# Side-chain changes in a nanobody designed against SutR

The target was the bacterial HTH-type transcriptional regulator SutR.

Target sequence: MSSKSILEIFGENIQKYRKEKQISQEKLAELAGVHRTYVGMIERAEKNITLRNMEKIAKALNVEIKDLLEK

Starting nanobody, numbered sequentially along the chain: EVQLVESGGGLVQPGRSLTLSCAASGFTFSSSAMGWYRQAPGKQRELVALILGGYTDYADSVKGRFTISRDNAKNSIYLQMNSLRPEDTALYYCAKLEVELSPNLEVSVDYWGQGTQVTVSS

Here is the predicted structure of the unmutated complex.
């Protein structure tokens, strides 16, 4: 098993919570106020993310940042 | 204006406990990353503990002995320091942090407090 970076864990958790709410990546980007392709890039761990954008996504998903960072 | 005011330092015997407090103002506290740093004489400042959105992390040298916490209603963070050792003697600083995942947690200090002295005499 390979170790996962914190960014990979974060992206996997975003996908998990987004699918629980049954919304598209584009809809989550709209709710979070980020670029329409950003969510897909973050879910795939293709882009670094600042605390500010972590907060926007967490609020849009109605979860805490800690929920997105836990393994 | 960002202000970070530490308190709770003092002189204690090894094996005892102290609680440090840091009162913050001048920014949106609940959405900020915060941490404690320390600087022993002749050494560089080092990260002791950080907290962001309920997530916490610690320097290896203090794991299991120190606990960081926050109270958003009081705009404050705390450091509970148990089982203190002489090597914990340092000036302890509260810090407001900037954080990025890149791809692991990258942390830099945005603002420093003035520090509170902790002295553990053997």

All structures and effects on binding were predicted by computer rather than measured.

## 1. Gly54Asp

Binder Gly54, in CDR2, only grazed target Lys66. Changing it to aspartate was predicted to impair binding, so the starting nanobody remained the working design. The variant could not be placed reliably on the target. An acid near a lysine might have formed a salt bridge, but the loop may have depended more on glycine's small size or backbone freedom.

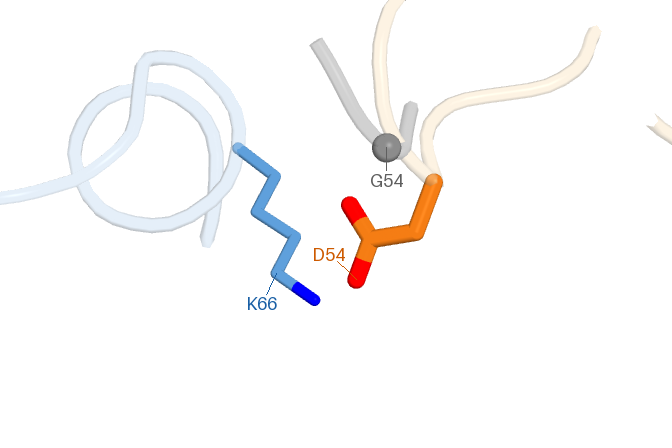
Gly54Asp beside target Lys66, with the old residue in gray, the new side chain in orange and the target in blue. Here and below, any dashes link polar atoms that lie close in one sampled model; the description keeps to bonds found in a majority of the models.

## 2. Glu100Leu

In CDR3, binder Glu100 rested against target Asn48. Leucine left predicted binding about the same and was not adopted. It reached target Ile49 and Thr50 as well as Asn48, which suggested that covering more of this target loop brought little benefit in itself.

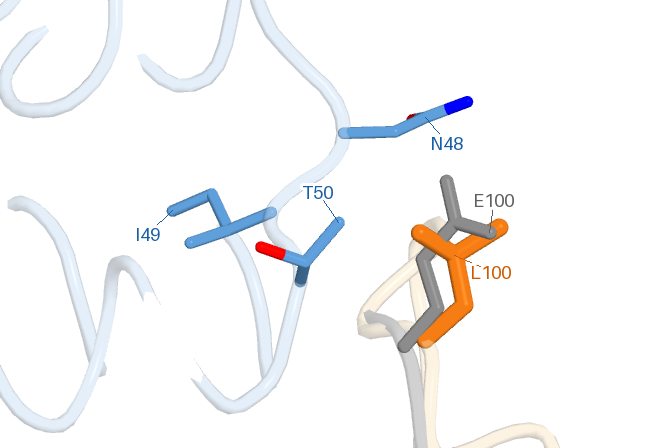
Glu100Leu with target Asn48, Ile49 and Thr50.

## 3. Ala33Trp

Tryptophan replaced binder Ala33, a CDR1 residue in faint contact with target Leu51. The change was computed to be strongly unfavorable and was dropped. No dependable binding geometry emerged, possibly because the large indole ring had no room where a methyl group had been.

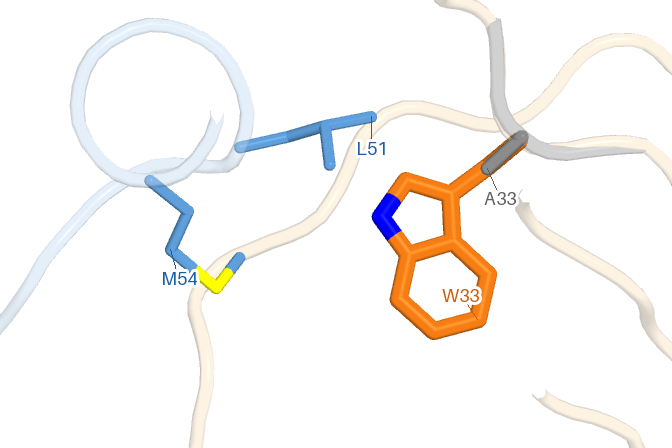
Ala33Trp laid onto the earlier design's pose, near target Leu51 and Met54.

## 4. Pro103Leu

Binder Pro103, in CDR3, lay against target Leu7 and shared a backbone hydrogen bond with it. Leucine was predicted to impair binding, and proline stayed. The new residue only brushed target Ser5 and Ile6, and binder Ser102 lost its hydrogen bond to target Asn48, although binder Leu101 gained contact with target Leu69. Proline's rigid ring probably helped shape the loop.

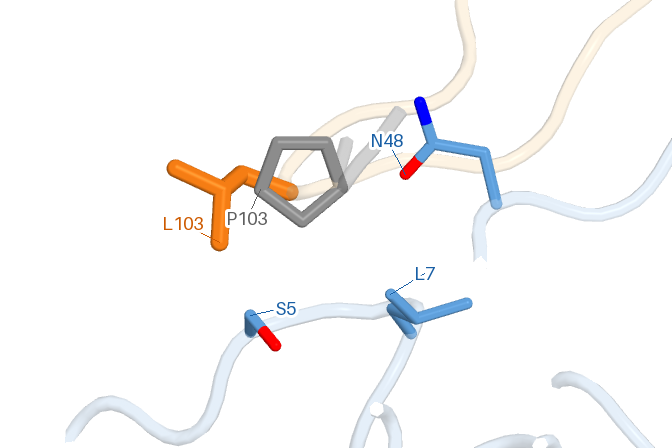
Pro103Leu with target Ser5, Leu7 and Asn48.

## 5. Asn104Ile

Binder Asn104, in CDR3, formed a hydrogen bond to the backbone of target Ile6. Isoleucine was computed to be highly unfavorable and was rejected. The modelled complex was uncertain, but a hydrocarbon side chain cannot make the amide's hydrogen bond, a plausible cause of the loss.

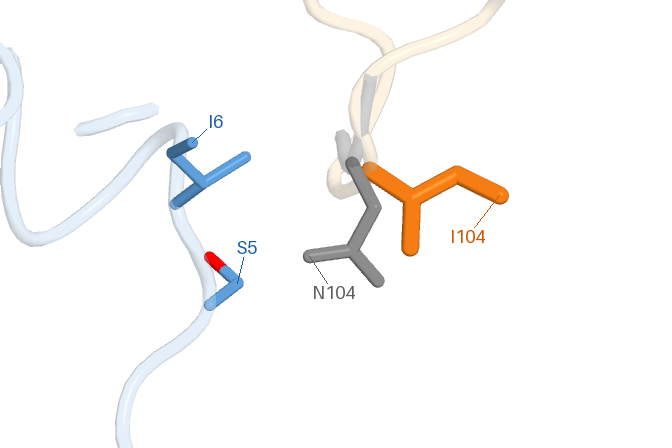
Asn104Ile beside target Ser5 and Ile6.

## 6. Ser32Tyr

This variant put tyrosine in place of binder Ser32, in CDR1, which had marginal contact with target Leu51. It was predicted to impair binding and was set aside. Despite its greater reach, tyrosine found no consistent partner on the target, and the contacts did not explain the decline.

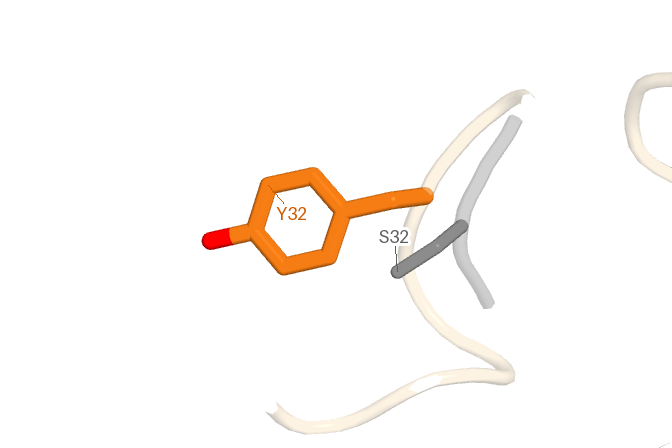
Ser32Tyr, with no target residue close enough to be drawn.

## 7. Leu52Ser

Binder Leu52, in CDR2, lightly touched target Leu51, Ile65 and Leu69, all helical residues. Serine was predicted to impair binding severely, leaving the working design as it was. The variant had no convincing placement. A short, polar side chain was probably a poor cover for this hydrophobic patch.

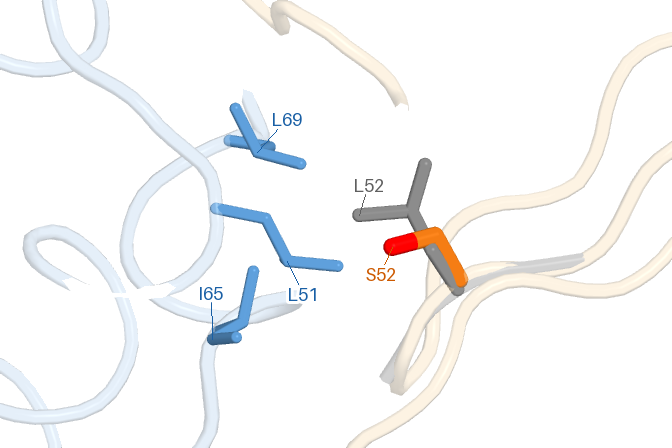
Leu52Ser laid onto the earlier design's pose, with target Leu51, Ile65 and Leu69.

## 8. Leu52Phe

Binder Leu52, with its light contacts to target Leu51, Ile65 and Leu69, was next changed to phenylalanine. This was computed to be favorable, and Phe52 entered the working design. The ring packed against the residues that leucine had only skimmed. Together with the serine result, this suggested that the patch rewarded a nonpolar side chain large enough to reach it.

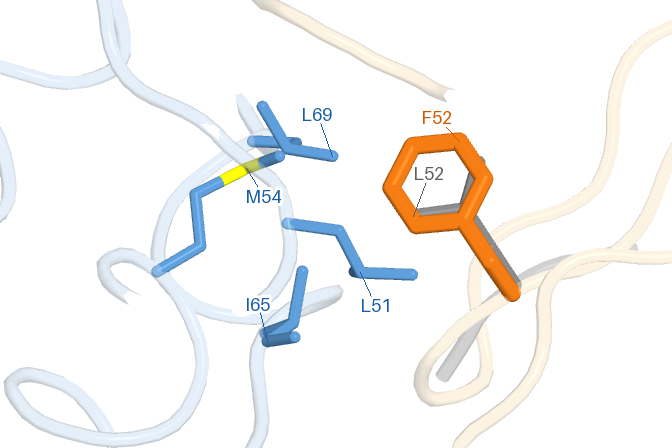
Leu52Phe among target Leu51, Met54, Ile65 and Leu69.

## 9. Leu101Gln

Binder Leu101, in CDR3, nestled among target Leu7, Phe10, Ile49 and Met54, with a backbone hydrogen bond to Ile49. Glutamine was predicted to impair binding greatly and was not kept. No trustworthy complex resulted. Burying a polar amide among these hydrophobic side chains would probably have stripped away its water without supplying new hydrogen bonds.

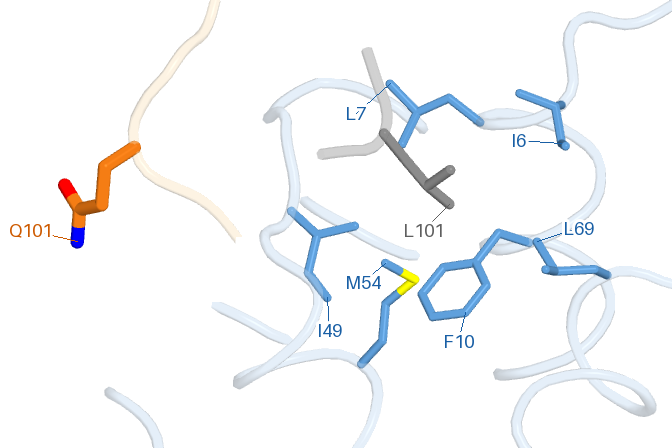
Leu101Gln laid onto the earlier design's pose, among target Ile6, Leu7, Phe10, Ile49, Met54 and Leu69.

## 10. Leu105Ile

Binder Leu105, in CDR3, made glancing contact with target Ile6. Its isomer isoleucine was predicted to improve binding and joined Phe52 in the working design. Ile105 packed against Ile6, perhaps because branching closer to the backbone presented its nonpolar surface at a better angle.

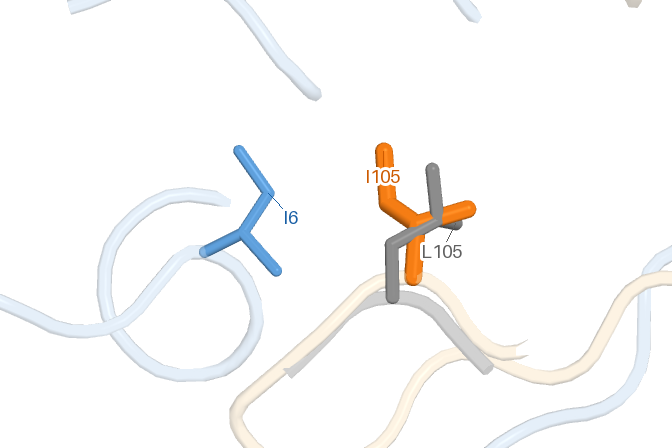
Leu105Ile next to target Ile6.

## 11. Leu101Trp

In the working design, binder Leu101 now contacted target Ile6, Leu7, Phe10, Ile49, Met54 and Leu69, and retained its backbone bond to Ile49. The change to tryptophan was computed to be very unfavorable and was discarded. The nanobody could no longer be positioned with confidence. Tryptophan is hydrophobic too, so its bulk was the likely problem in this pocket.

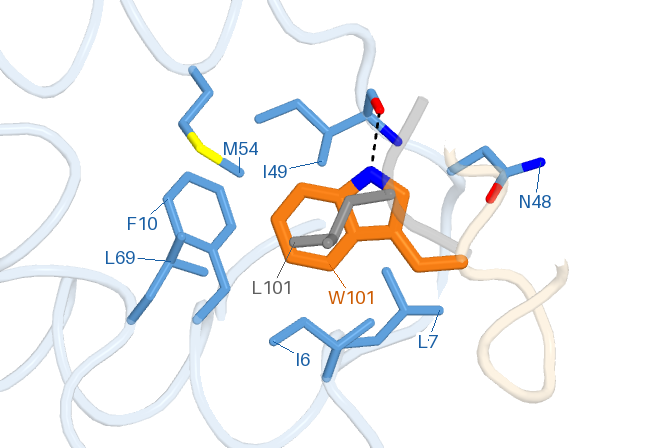
Leu101Trp with target Ile6, Leu7, Phe10, Asn48, Ile49, Met54 and Leu69.

## 12. Leu101Val

Valine replaced binder Leu101 in the same hydrophobic pocket. It was predicted to impair binding sharply, so leucine stayed. Valine kept the backbone bond and contacts with target Ile6, Leu7, Ile49 and Met54, but lost Phe10 and Leu69. New packing by binder Phe52, Ser102 and Pro103 did not compensate. Valine appeared too short to fill the pocket.

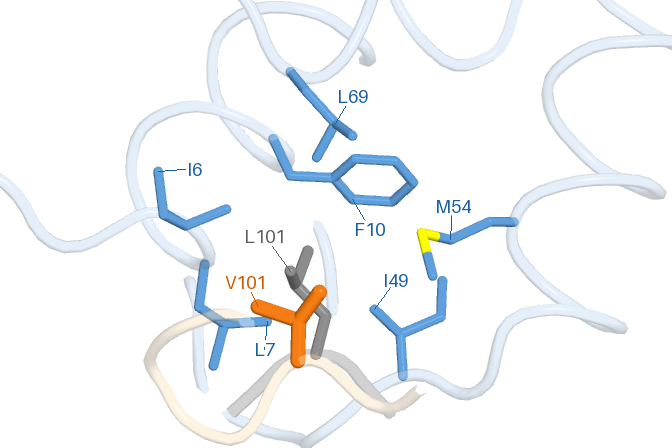
Leu101Val among target Ile6, Leu7, Phe10, Ile49, Met54 and Leu69.

## 13. Gly53Glu

Binder Gly53, in CDR2, made a backbone hydrogen bond with target Lys66. Glutamate was computed to be strongly unfavorable and was rejected. It leaned on target Ile65 and brought its negative charge close to target Glu55. Binder Phe52 lost contact with target Ile65, and binder Tyr55 with target Lys66. Charge repulsion and crowding of these neighbors may both have contributed.

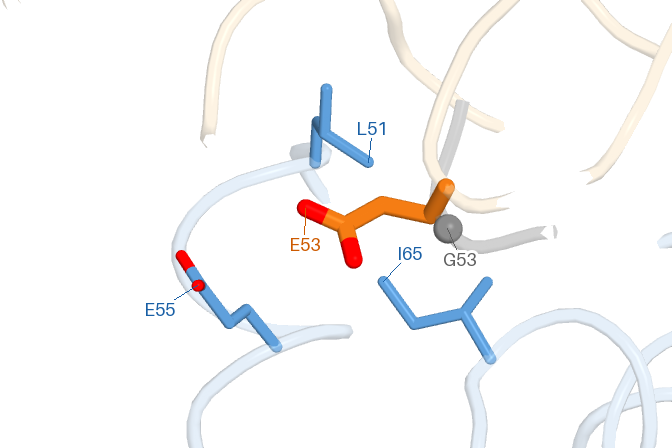
Gly53Glu with target Leu51, Glu55 and Ile65.

## 14. Val99Leu

Binder Val99, in CDR3, was hydrogen-bonded to target Leu51, backbone to backbone. The change to leucine was computed to be roughly neutral, and valine was retained. The bond persisted while contacts elsewhere were both gained and lost. An interaction made through the main chain could plausibly tolerate either side chain.

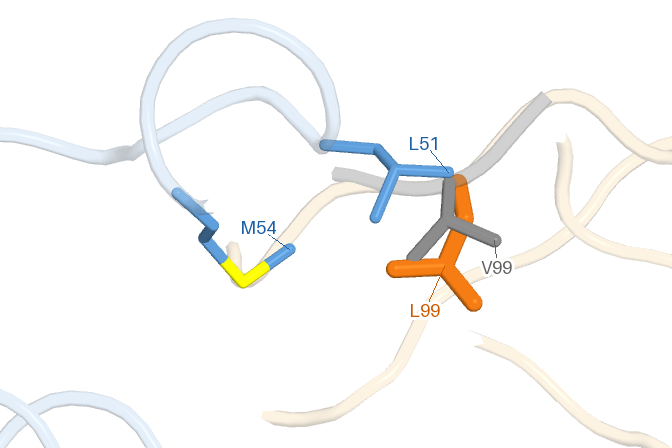
Val99Leu near target Leu51 and Met54.

## 15. Tyr55Leu

Binder Tyr55, in CDR2, lay against target Lys66 and Leu69. Substituting leucine was predicted to impair binding severely, and the change was dropped. Leu55 had no lasting contact with the target. Tyrosine's long, flat ring probably spanned a surface that leucine could not reach.

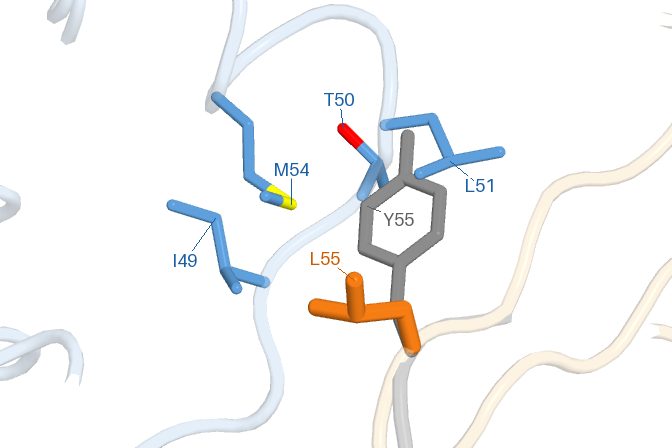
Tyr55Leu, with the old binder laid onto the new pose and target Ile49, Thr50, Leu51 and Met54 drawn.

## 16. Glu100His

Binder Glu100, still resting on target Asn48, was changed to histidine. Predicted binding hardly moved, and the working design kept glutamate. Histidine contacted target Thr50 instead, with some rearrangement at binder Ser102 and Pro103. Since glutamate, leucine and histidine fared alike, this position seemed fairly indifferent to side-chain chemistry.

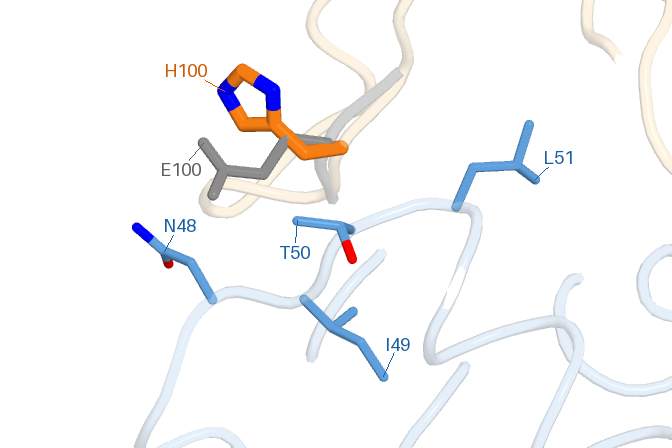
Glu100His with target Asn48, Ile49, Thr50 and Leu51.

## 17. Leu101Gln

Glutamine again replaced binder Leu101 in the pocket around target Phe10 and Met54, this time with binder Ile105 present. The change was computed to be highly unfavorable and was not adopted. As before, no reliable complex was obtained, consistent with a pocket ill suited to a polar group.

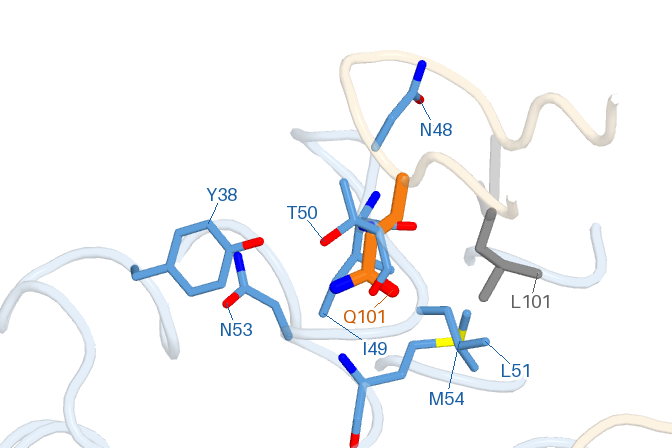
Leu101Gln laid onto the earlier design's pose, with target residues including Tyr38, Asn48, Ile49 and Met54.

## 18. Ser102Ala

Binder Ser102, in CDR3, had begun with a hydrogen bond to target Asn48, but by now only skimmed target Ile6, Leu7 and Asn48. Alanine was predicted to improve binding and was carried into the working design. It packed against Asn48. Neighboring binder Pro103 settled onto target Ser5 and Leu7, and its backbone bond moved from Ile6 to Leu7. Removing an underused hydroxyl may have let the loop sit more snugly.

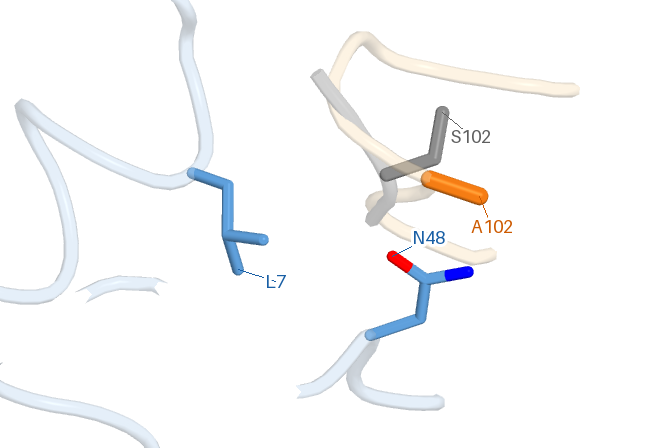
Ser102Ala with target Leu7 and Asn48.

## 19. Ala102Val

Binder Ala102, in contact with target Asn48, was enlarged to valine. The variant was computed to be very unfavorable, and alanine remained. Valine made no stable contact with the target, and binder Glu100 also lost its contact with Asn48. The site probably lacked room for a branched side chain.

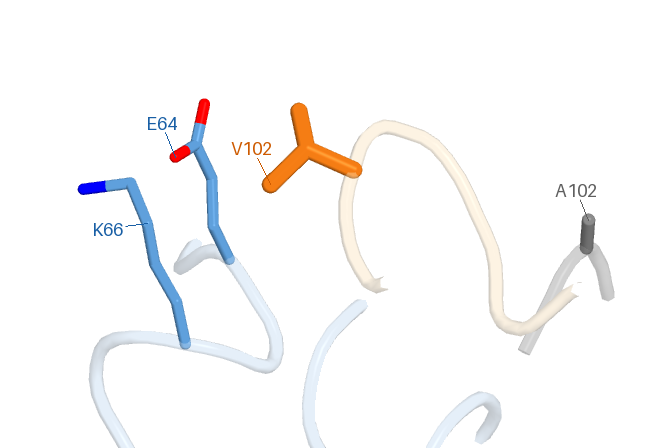
Ala102Val, with the old binder laid onto the new pose and target Glu64 and Lys66 drawn.

## The final design

The best design carried Leu52Phe + Ser102Ala + Leu105Ile. Together, these changes were predicted to improve binding greatly over the starting nanobody, and the interface was modelled with confidence.

Final sequence: EVQLVESGGGLVQPGRSLTLSCAASGFTFSSSAMGWYRQAPGKQRELVALIFGGYTDYADSVKGRFTISRDNAKNSIYLQMNSLRPEDTALYYCAKLEVELAPNIEVSVDYWGQGTQVTVSS

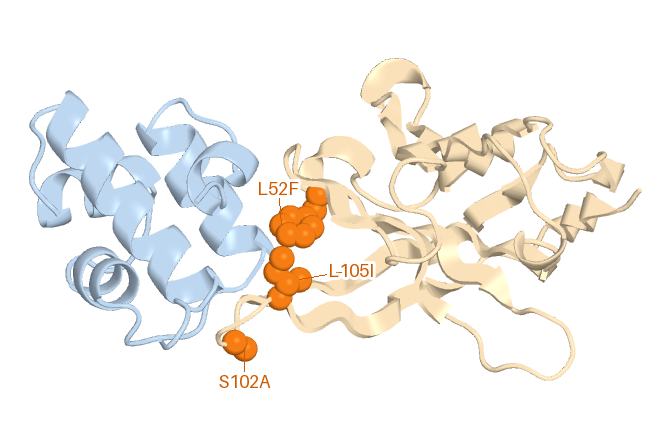
The whole final complex, with the target in pale blue, the binder in pale orange and the side chains of Leu52Phe + Ser102Ala + Leu105Ile as orange spheres.

## What the predictions favored against SutR

The predictions favored closely fitted hydrophobic side chains in CDR3 and CDR2. Binder Leu101 occupied the pocket formed by target Ile6, Leu7, Phe10, Ile49, Met54 and Leu69, where smaller, larger and polar replacements all fared much worse. In CDR2, aromatic rings did best: binder Phe52 on target Leu51, Ile65 and Leu69, and binder Tyr55 on target Lys66 and Leu69.

Hydrogen bonds to the target's backbone framed this packing, made by binder Gly53, Val99, Leu101, Pro103 and Asn104. The preferred CDR3 had a small alanine at 102, a rigid proline at 103 and a polar asparagine at 104. Isoleucine was favored at 105, although it was not among the final complex's main contacts. Binder positions 99 and 100 tolerated the changes tried without gaining from them.

The predictions argued against acidic replacements for binder Gly53 and Gly54, large aromatics at CDR1 positions 32 and 33, and branching at 102. Added bulk helped only at binder position 52, where a hydrophobic patch lay at the edge of the original side chain's reach.